Designing a minibinder against a bacterial acetyltransferase

The target is a bacterial acetyltransferase, and the binder is an 81-residue protein with three helices.

Target sequence: MDEVEIIKLSPDRWEEYRDLRLRSLKEDPEAFGILYEDAVKEDEIFWRKLLEIAEKEIDHWKFFAELNGKLVGIVSARITIPAGDGDTVKVQEVFVANEARGKGVGKKLMNYLFKEISKHPQFKKAKIKVFTSQKPAIGMYESVGAKIVDKIEESWPDGRTNETYVMEKALP

Starting binder: SEKKKQEFFEIYKKLKKEILKELGIVKLDEDADIILDYEVDEFINKILKEDNVSNEEFAKLLKKLLRKFLEEYKEKYLGRR

Predicted starting complex, target first:
């Protein structure tokens, strides 16, 4: 009974990626520092570029949850190029659409991501930043073995500052 | 060379910080940050294939690229606020 499949997305499917991202900003506007009204201005080149950057899975990863042919979730990760972040990879862009919640999709995305990153033995940790107010997300990250290791005050593009947990998952 | 690439990247980090502060941009969103790093990495690789570009010459060229990107970012996303 595999209702959800985790996939990579070809740059040719950039419209589906854009639509999922715009949806994430409408459903969880408090979870992201990017505004819906800014994201809707981006063009085909922008969305294709982000997918292209992640295609080779060397320093960027982007995976999607697909349910009945429709994207319902995303997870991304990256390192800072070219120097990297030591043995650490940064997890970003985590979202599960409302109709797919409560079915373990977030855990499936995160575990898939960790497995793919672990193919690169130099990476020992995944780092996740999450607002302290985002209780369901924090709970899901804990469920995949991430632990809170710090609390910081994070500045956002809109000028807000928010209390943010730094969470880390040890990679095998 | 790898050493020269690191020097150029350090120049990038310094100039980016200075121009962000000058323009009043508190923080780039994650997507813009990724795209900028990628474009600068491509630019550095291109410059490294050319003969003997000094750090000073690189900084001048890079400053133009960064100003174009960051001023367009500010105009598009922050100018209405």
């Amino acid at each position: 009974m595999d209702e959800v499949e985790i996939i990579k997305l070809s740059p040719d499917r950039w419209e589906e990626y854009r639509d999922l991202r715009l949806r994430s900003l409408k459903e969880d506007p408090e979870a992201f520092g990017i505004l819906y009204e800014d994201a809707v201005k981006e063009d085909e080149i922008f969305w294709r570029k982000l997918l292209e950057i992640a295609e080779k899975e060397i320093d960027h990863w982007k995976f999607f949850a697909e349910l009945n042919g429709k994207l319902v979730g995303i997870v991304s990760a990256r390192i800072t190029i070219p120097a990297g972040d030591g043995d650490t990879v940064k997890v970003q862009e985590v979202f599960v659409a409302n109709e797919a919640r409560g079915k373990g999709v977030g855990k499936k995305l995160m575990n898939y991501l960790f497995k793919e990153i672990s193919k690169h033995p130099q990476f020992k940790k995944a780092k996740i930043k999450v607002f302290t107010s985002q209780k369901p997300a924090i709970g899901m990250y804990e469920s995949v073995g991430a632990k809170i290791v710090d609390k910081i005050e994070e500045s956002w593009p809109d000028g807000r500052t928010n209390e943010t947990y730094v969470m880390e998952k040890a990679l095998p | 060379s790898e050493k020269k690439k690191q020097e150029f990247f350090e120049i990038y980090k310094k100039l980016k910080k200075e121009i962000l502060k000058e323009l009043g941009i508190v923080k780039l969103d994650e997507d813009a940050d990724i795209i900028l790093d990628y474009e600068v990495d491509e630019f550095i690789n291109k410059i490294l294939k050319e003969d003997n570009v000094s750090n000073e010459e690189f900084a001048k060229l890079l400053k133009k690229l960064l100003r174009k990107f960051l001023e367009e970012y500010k105009e598009k996303y922050l100018g209405r606020r």

The site combines a helical face (target F46, K49, L50 and I53), charged side chains (target R21, R78, K90 and E93) and flanking stretches around target P82 and W156. Binder helix 2 lies across the middle. Every structure and outcome here is computed, and none is measured. Each step makes several edits to the binder at once, so explanations are inferences.

Step 1. Engineered into the starting design, D29I, D37W and Y77N loosen predicted binding and are dropped. In helix 2, W37 still rests on target I81 but cannot keep the aspartate's salt bridge to target R78. In helix 3, N77 loses the tyrosine's hydrogen bond to target E42. Loop residue 29 moves from target I34 to F46, and the whole pose shifts.

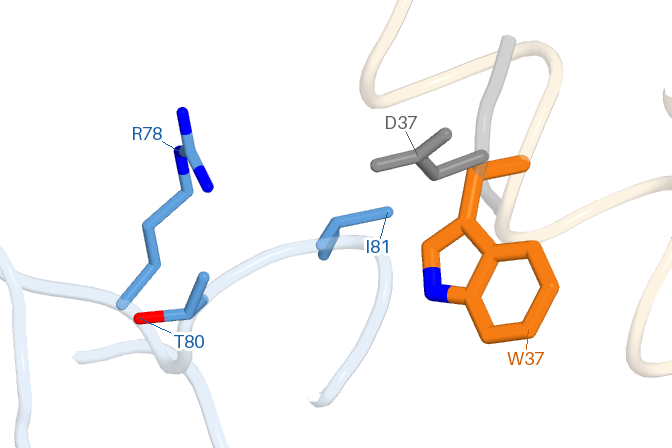
D37W beside target R78, T80 and I81, with the old side chain gray, the new one orange and target residues blue. Only one of the repeated predictions is pictured each time, with dashes for its possible hydrogen bonds; the text follows the consensus of the predictions, so the two can differ.

Step 2. Relative to the starting design, K27M, D37G and E42D make a far poorer predicted binder. The variant cannot be placed reliably, so its contacts are unknown. The original residues form salt bridges to target E154, R78 and K49 respectively. Removing two of those charges and shortening the third side chain plausibly costs too much.

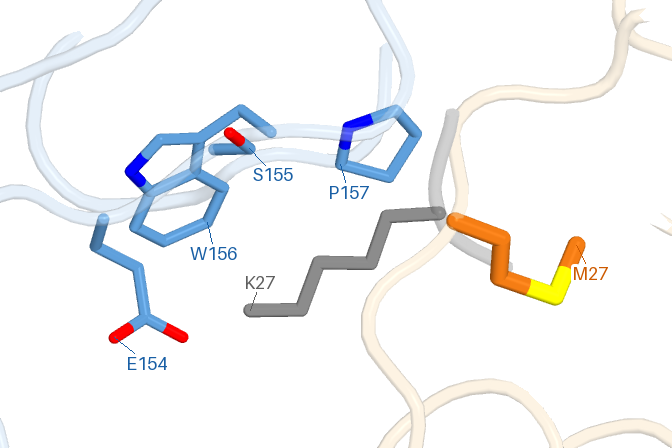
K27M, laid onto the earlier pose, with target E154, S155, W156 and P157.

Step 3. Applied to the starting design, K5I, I35W and Y77N strongly disfavor predicted binding. In helix 1, I5 keeps the lysine's contact with target P82. In helix 2, W35 trades target L50 for I45 and K49, perhaps because its ring is too large for the isoleucine's seat. N77 again only grazes the target.

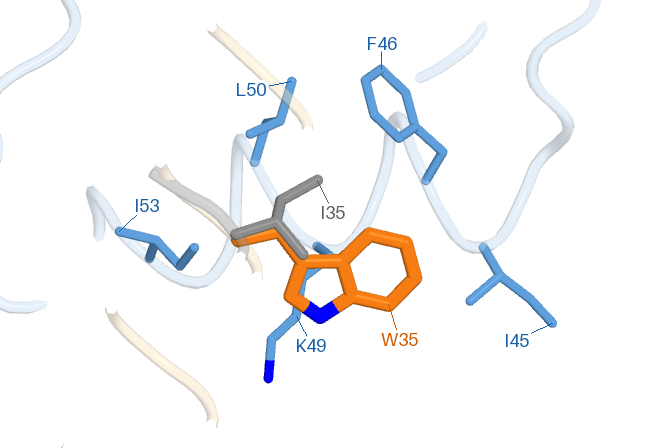
I35W with target I45, F46, K49, L50 and I53.

Step 4. D31Y, I35M and Y77H leave predicted binding about as is, so the starting design stays. In helix 2, Y31 replaces a salt bridge to target R21 with hydrogen bonds to R21 and E93, and removes a negative charge near E93. Flexible M35 keeps target F46 and L50, while H77 hydrogen-bonds to target D38 instead of E42. These look like even trades.

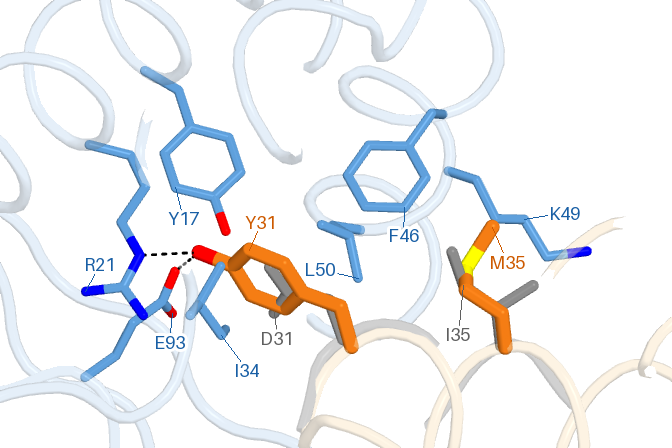
D31Y and I35M with target R21, F46, L50 and E93.

Step 5. F9V, A32M and Y38H render the binder stickier in the prediction, and this becomes the best design so far. M32 reaches target F46, which the alanine does not steadily touch, plausibly adding useful hydrophobic packing. Also in helix 2, H38 keeps target I53 and swaps K49 for I81. In helix 1, V9 shifts from target I81 toward A83. The gain comes despite binder D37 losing its salt bridge.

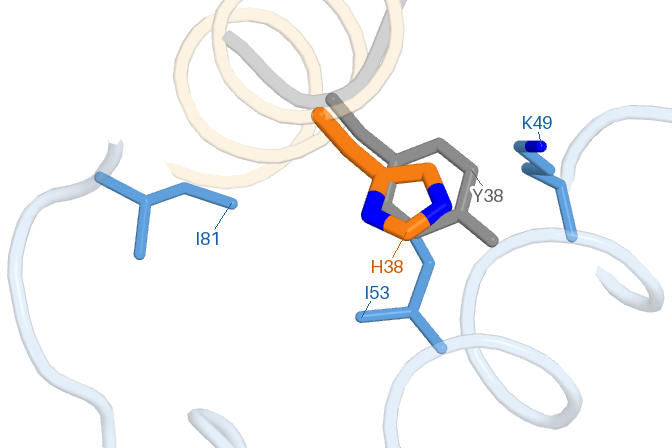
Y38H with target K49, I53 and I81.

Step 6. The prediction places K27L, H38M and Y77N far below the best design so far. Loop residue L27 lies against target W156 and P157 but forfeits the lysine's salt bridge to E154 and hydrogen bond to the S155 backbone. M38 loses target I81, and N77 loses the bond to target E42. Binder D37 regains target R78, without rescuing the design.

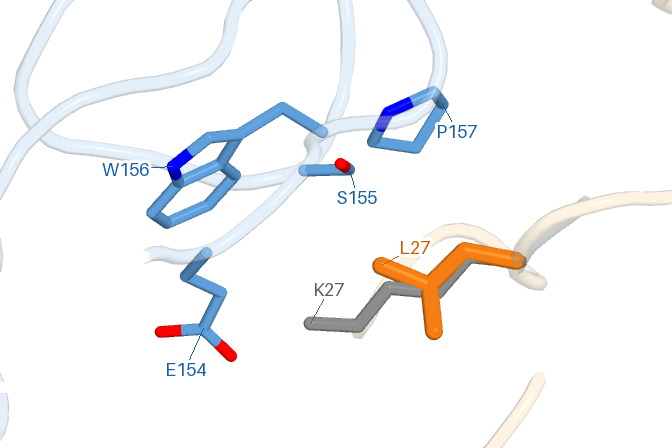
K27L with target E154, S155, W156 and P157.

Step 7. Engineered into the best design so far, V9E, I34V and D37E tighten predicted binding and are carried forward. One carbon longer than aspartate, E37 forms a salt bridge to target R78 and hydrogen-bonds to the I81 backbone, so reach seems to matter here. Binder V34 exchanges target H60 for L50, and E9 lies against target I81 and P82.

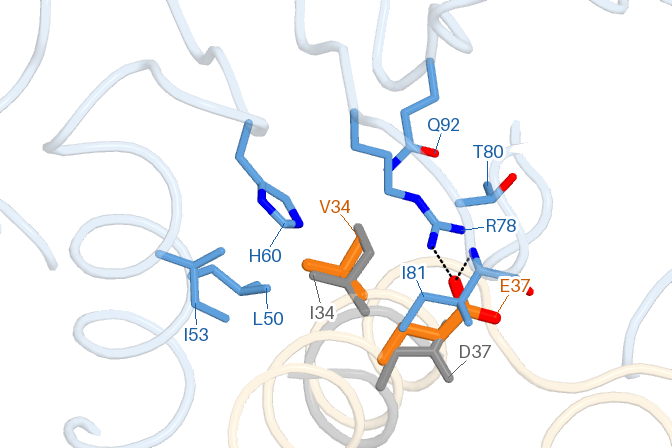
I34V and D37E with target L50, I53, H60, R78 and I81.

Step 8. Relative to the best design so far, E10Q, K13V and D41R make an equivalent predicted binder and are not kept. In helix 2, R41 turns a like-charge pairing with target D59 into a salt bridge and bonds to the I79 backbone. In helix 1, Q10 still skims target P82 and V13 still rests on it. The contacts do not explain why nothing is gained.

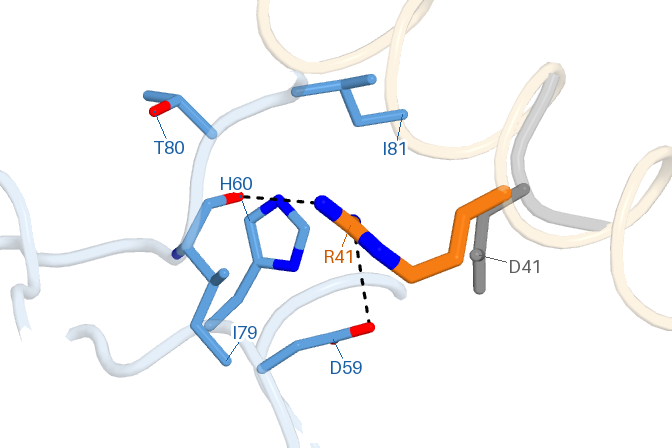
D41R with target D59, I79 and I81.

Step 9. Applied to the best design so far, E2K, E10Q and D29N favor predicted binding, and all are kept. Loop residue N29 holds target I34, adds P157 and sheds a negative charge near target D38. K2 makes no lasting contact, and Q10 hardly any. Each edit makes the binder less negative, which may suit nearby acidic residues on the target.

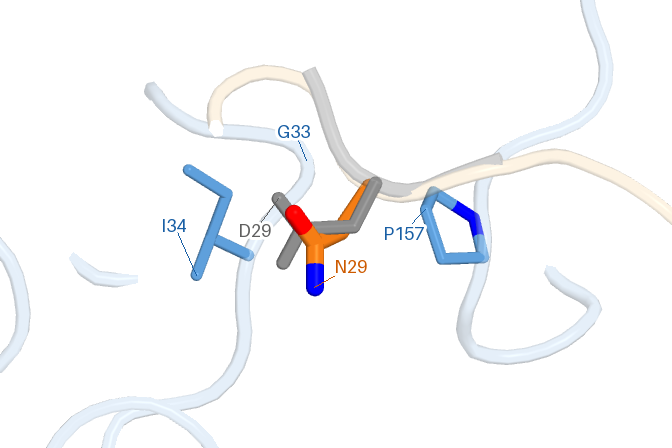
D29N with target G33, I34 and P157.

Step 10. K27E, I35K and E37D greatly weaken predicted binding and are discarded. E27 now shares the charge of target E154 and loses steady contact, as does the shortened D37. K35 puts a charge on a hydrophobic patch and keeps only target F46, giving up K49 and L50.

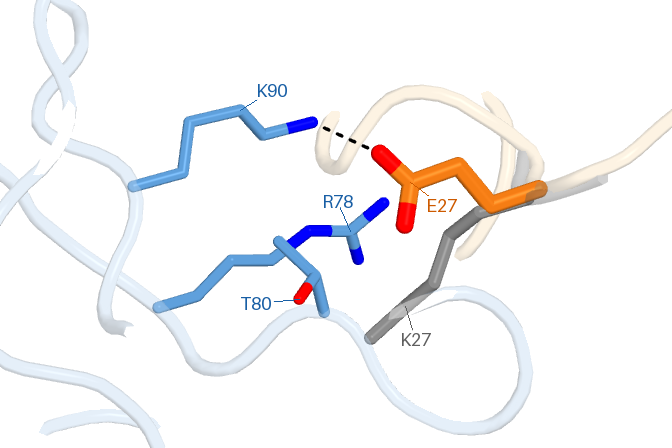
K27E, with the old binder laid onto the new pose, and target R78, T80 and K90.

Step 11. D31Q, E37L and Y77R render the binder much less sticky in the prediction. Q31 reduces the salt bridge with target R21 to a hydrogen bond. L37 touches target R78 and I81 but can make neither of the glutamate's polar bonds. R77 gains a salt bridge to target E42 and loses the ring's packing.

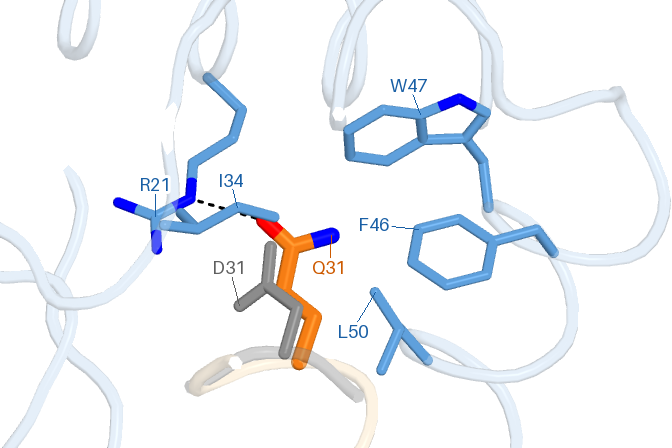
D31Q with target R21, I34, F46, W47 and L50.

Step 12. The prediction places E9D, E30R and I35A far below the best design so far. No dependable pose emerges, leaving only the old contacts to reason from. In helix 2, R30 would bring a positive charge to target K90, the glutamate's salt bridge partner. A35 would offer little to target F46 and L50, and D9 may fall short of the target A83 backbone.

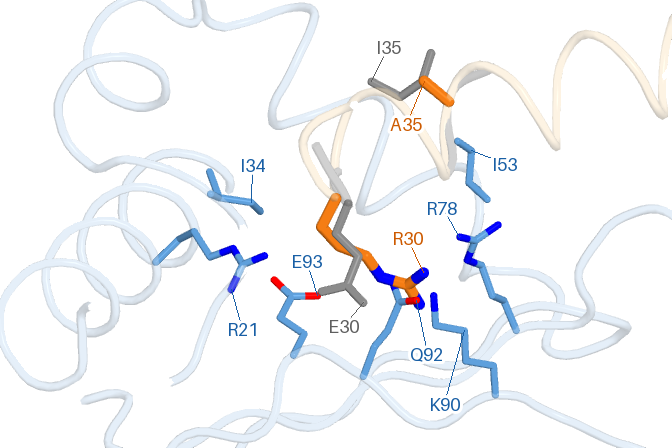
E30R and I35A, laid onto the earlier pose, with target R21, I53, K90 and Q92.

Step 13. Engineered into the best design so far, K13E, E30P and D31V loosen predicted binding. E13 keeps target P82, but P30 gives up the salt bridge to target K90 and touches only G33. V31 retains the hydrophobic contacts while losing target R21, suggesting that packing alone is not enough here.

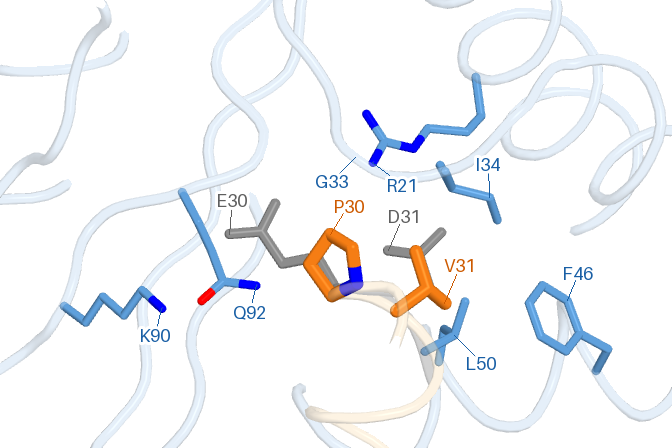
D31V and E30P with target R21, G33, F46, L50 and K90.

Step 14. Relative to the best design so far, D33E, V34E and H38Y make an equivalent predicted binder and are left out. In helix 2, E33 loses the salt bridge to target R78. E34 leaves target L50 and I53 and hydrogen-bonds to Q92, though close to acidic E93. Y38 regains target K49. Gains and losses may cancel.

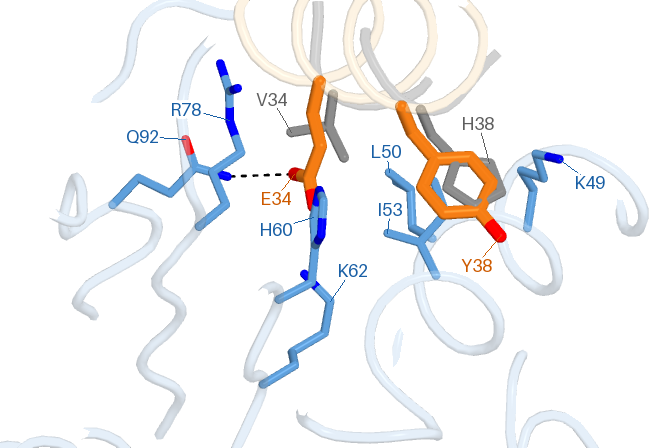
V34E and H38Y with target K49, I53, H60, R78 and Q92.

Step 15. Applied to the best design so far, E9V, E30N and D31W strongly disfavor predicted binding. V9 loses the hydrogen bond to the target A83 backbone, and N30 loses the salt bridge to target K90. W31 packs widely and bonds to target E93 but, unlike the tyrosine in step 4, makes no polar bond to R21.

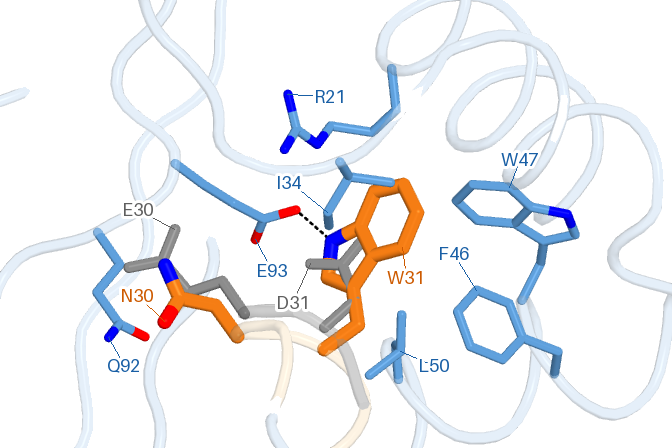
D31W and E30N with target R21, F46, W47, Q92 and E93.

Step 16. V26F, E37F and K76I greatly weaken predicted binding. Loop residue F26 settles against target S155, but F37 gives up target R78 and the I81 backbone bond for plain packing. In helix 3, I76 loses both the salt bridge to target E42 and the backbone hydrogen bond to target K41.

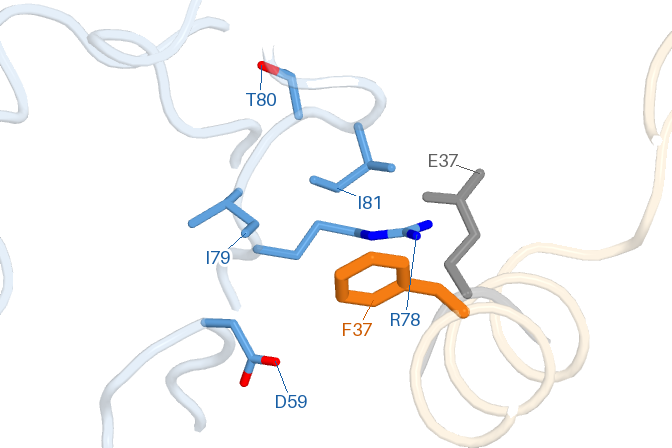
E37F with target D59, R78, I79 and I81.

The overall best is the design from step 9, which combines the edits of steps 5, 7 and 9. It is predicted to bind far better than the start, with a confidently modelled interface.

Final binder: SKKKKQEFEQIYKKLKKEILKELGIVKLNEDMDVILEHEVDEFINKILKEDNVSNEEFAKLLKKLLRKFLEEYKEKYLGRR

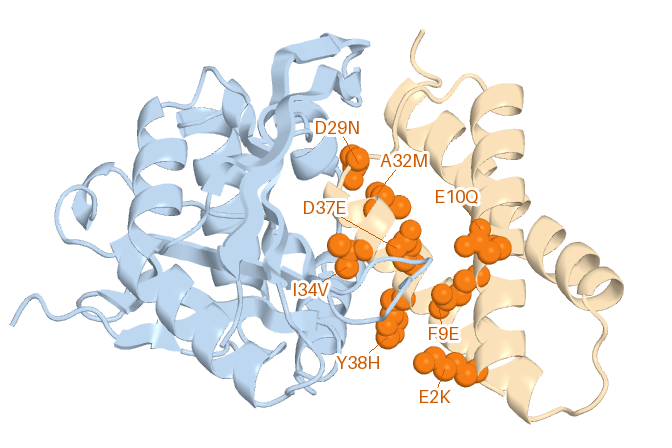
The whole final complex, target pale blue and binder pale orange, with side chains that differ from the start as orange spheres.

No edit is tested alone, but the predictions favor a hydrophobic center ringed by matched charges. Binder helix 2 carries most of the interface. M32, V34 and I35 cover the patch formed by target F46, L50 and I53. Position 35 seems to need a medium-sized nonpolar side chain, while 34 is more forgiving. Around them, the predictions favor binder E30 facing target K90, glutamate at 37 reaching target R78 and the I81 backbone, and a side chain at 31 that bonds well to target R21, either aspartate or possibly tyrosine.

At the edges, they favor binder K27 against target E154, a neutral N29, and helix 1 resting on target I81 and P82. In helix 3, they favor K76 beside target E42 and a hydrogen-bonding ring at 77.

They disfavor replacing K27 or E30, hydrophobic or short side chains at 37, tryptophan, lysine or alanine at 35, and asparagine or arginine at 77. Above all, they weigh against giving up the interface's polar bonds merely to add hydrophobic bulk.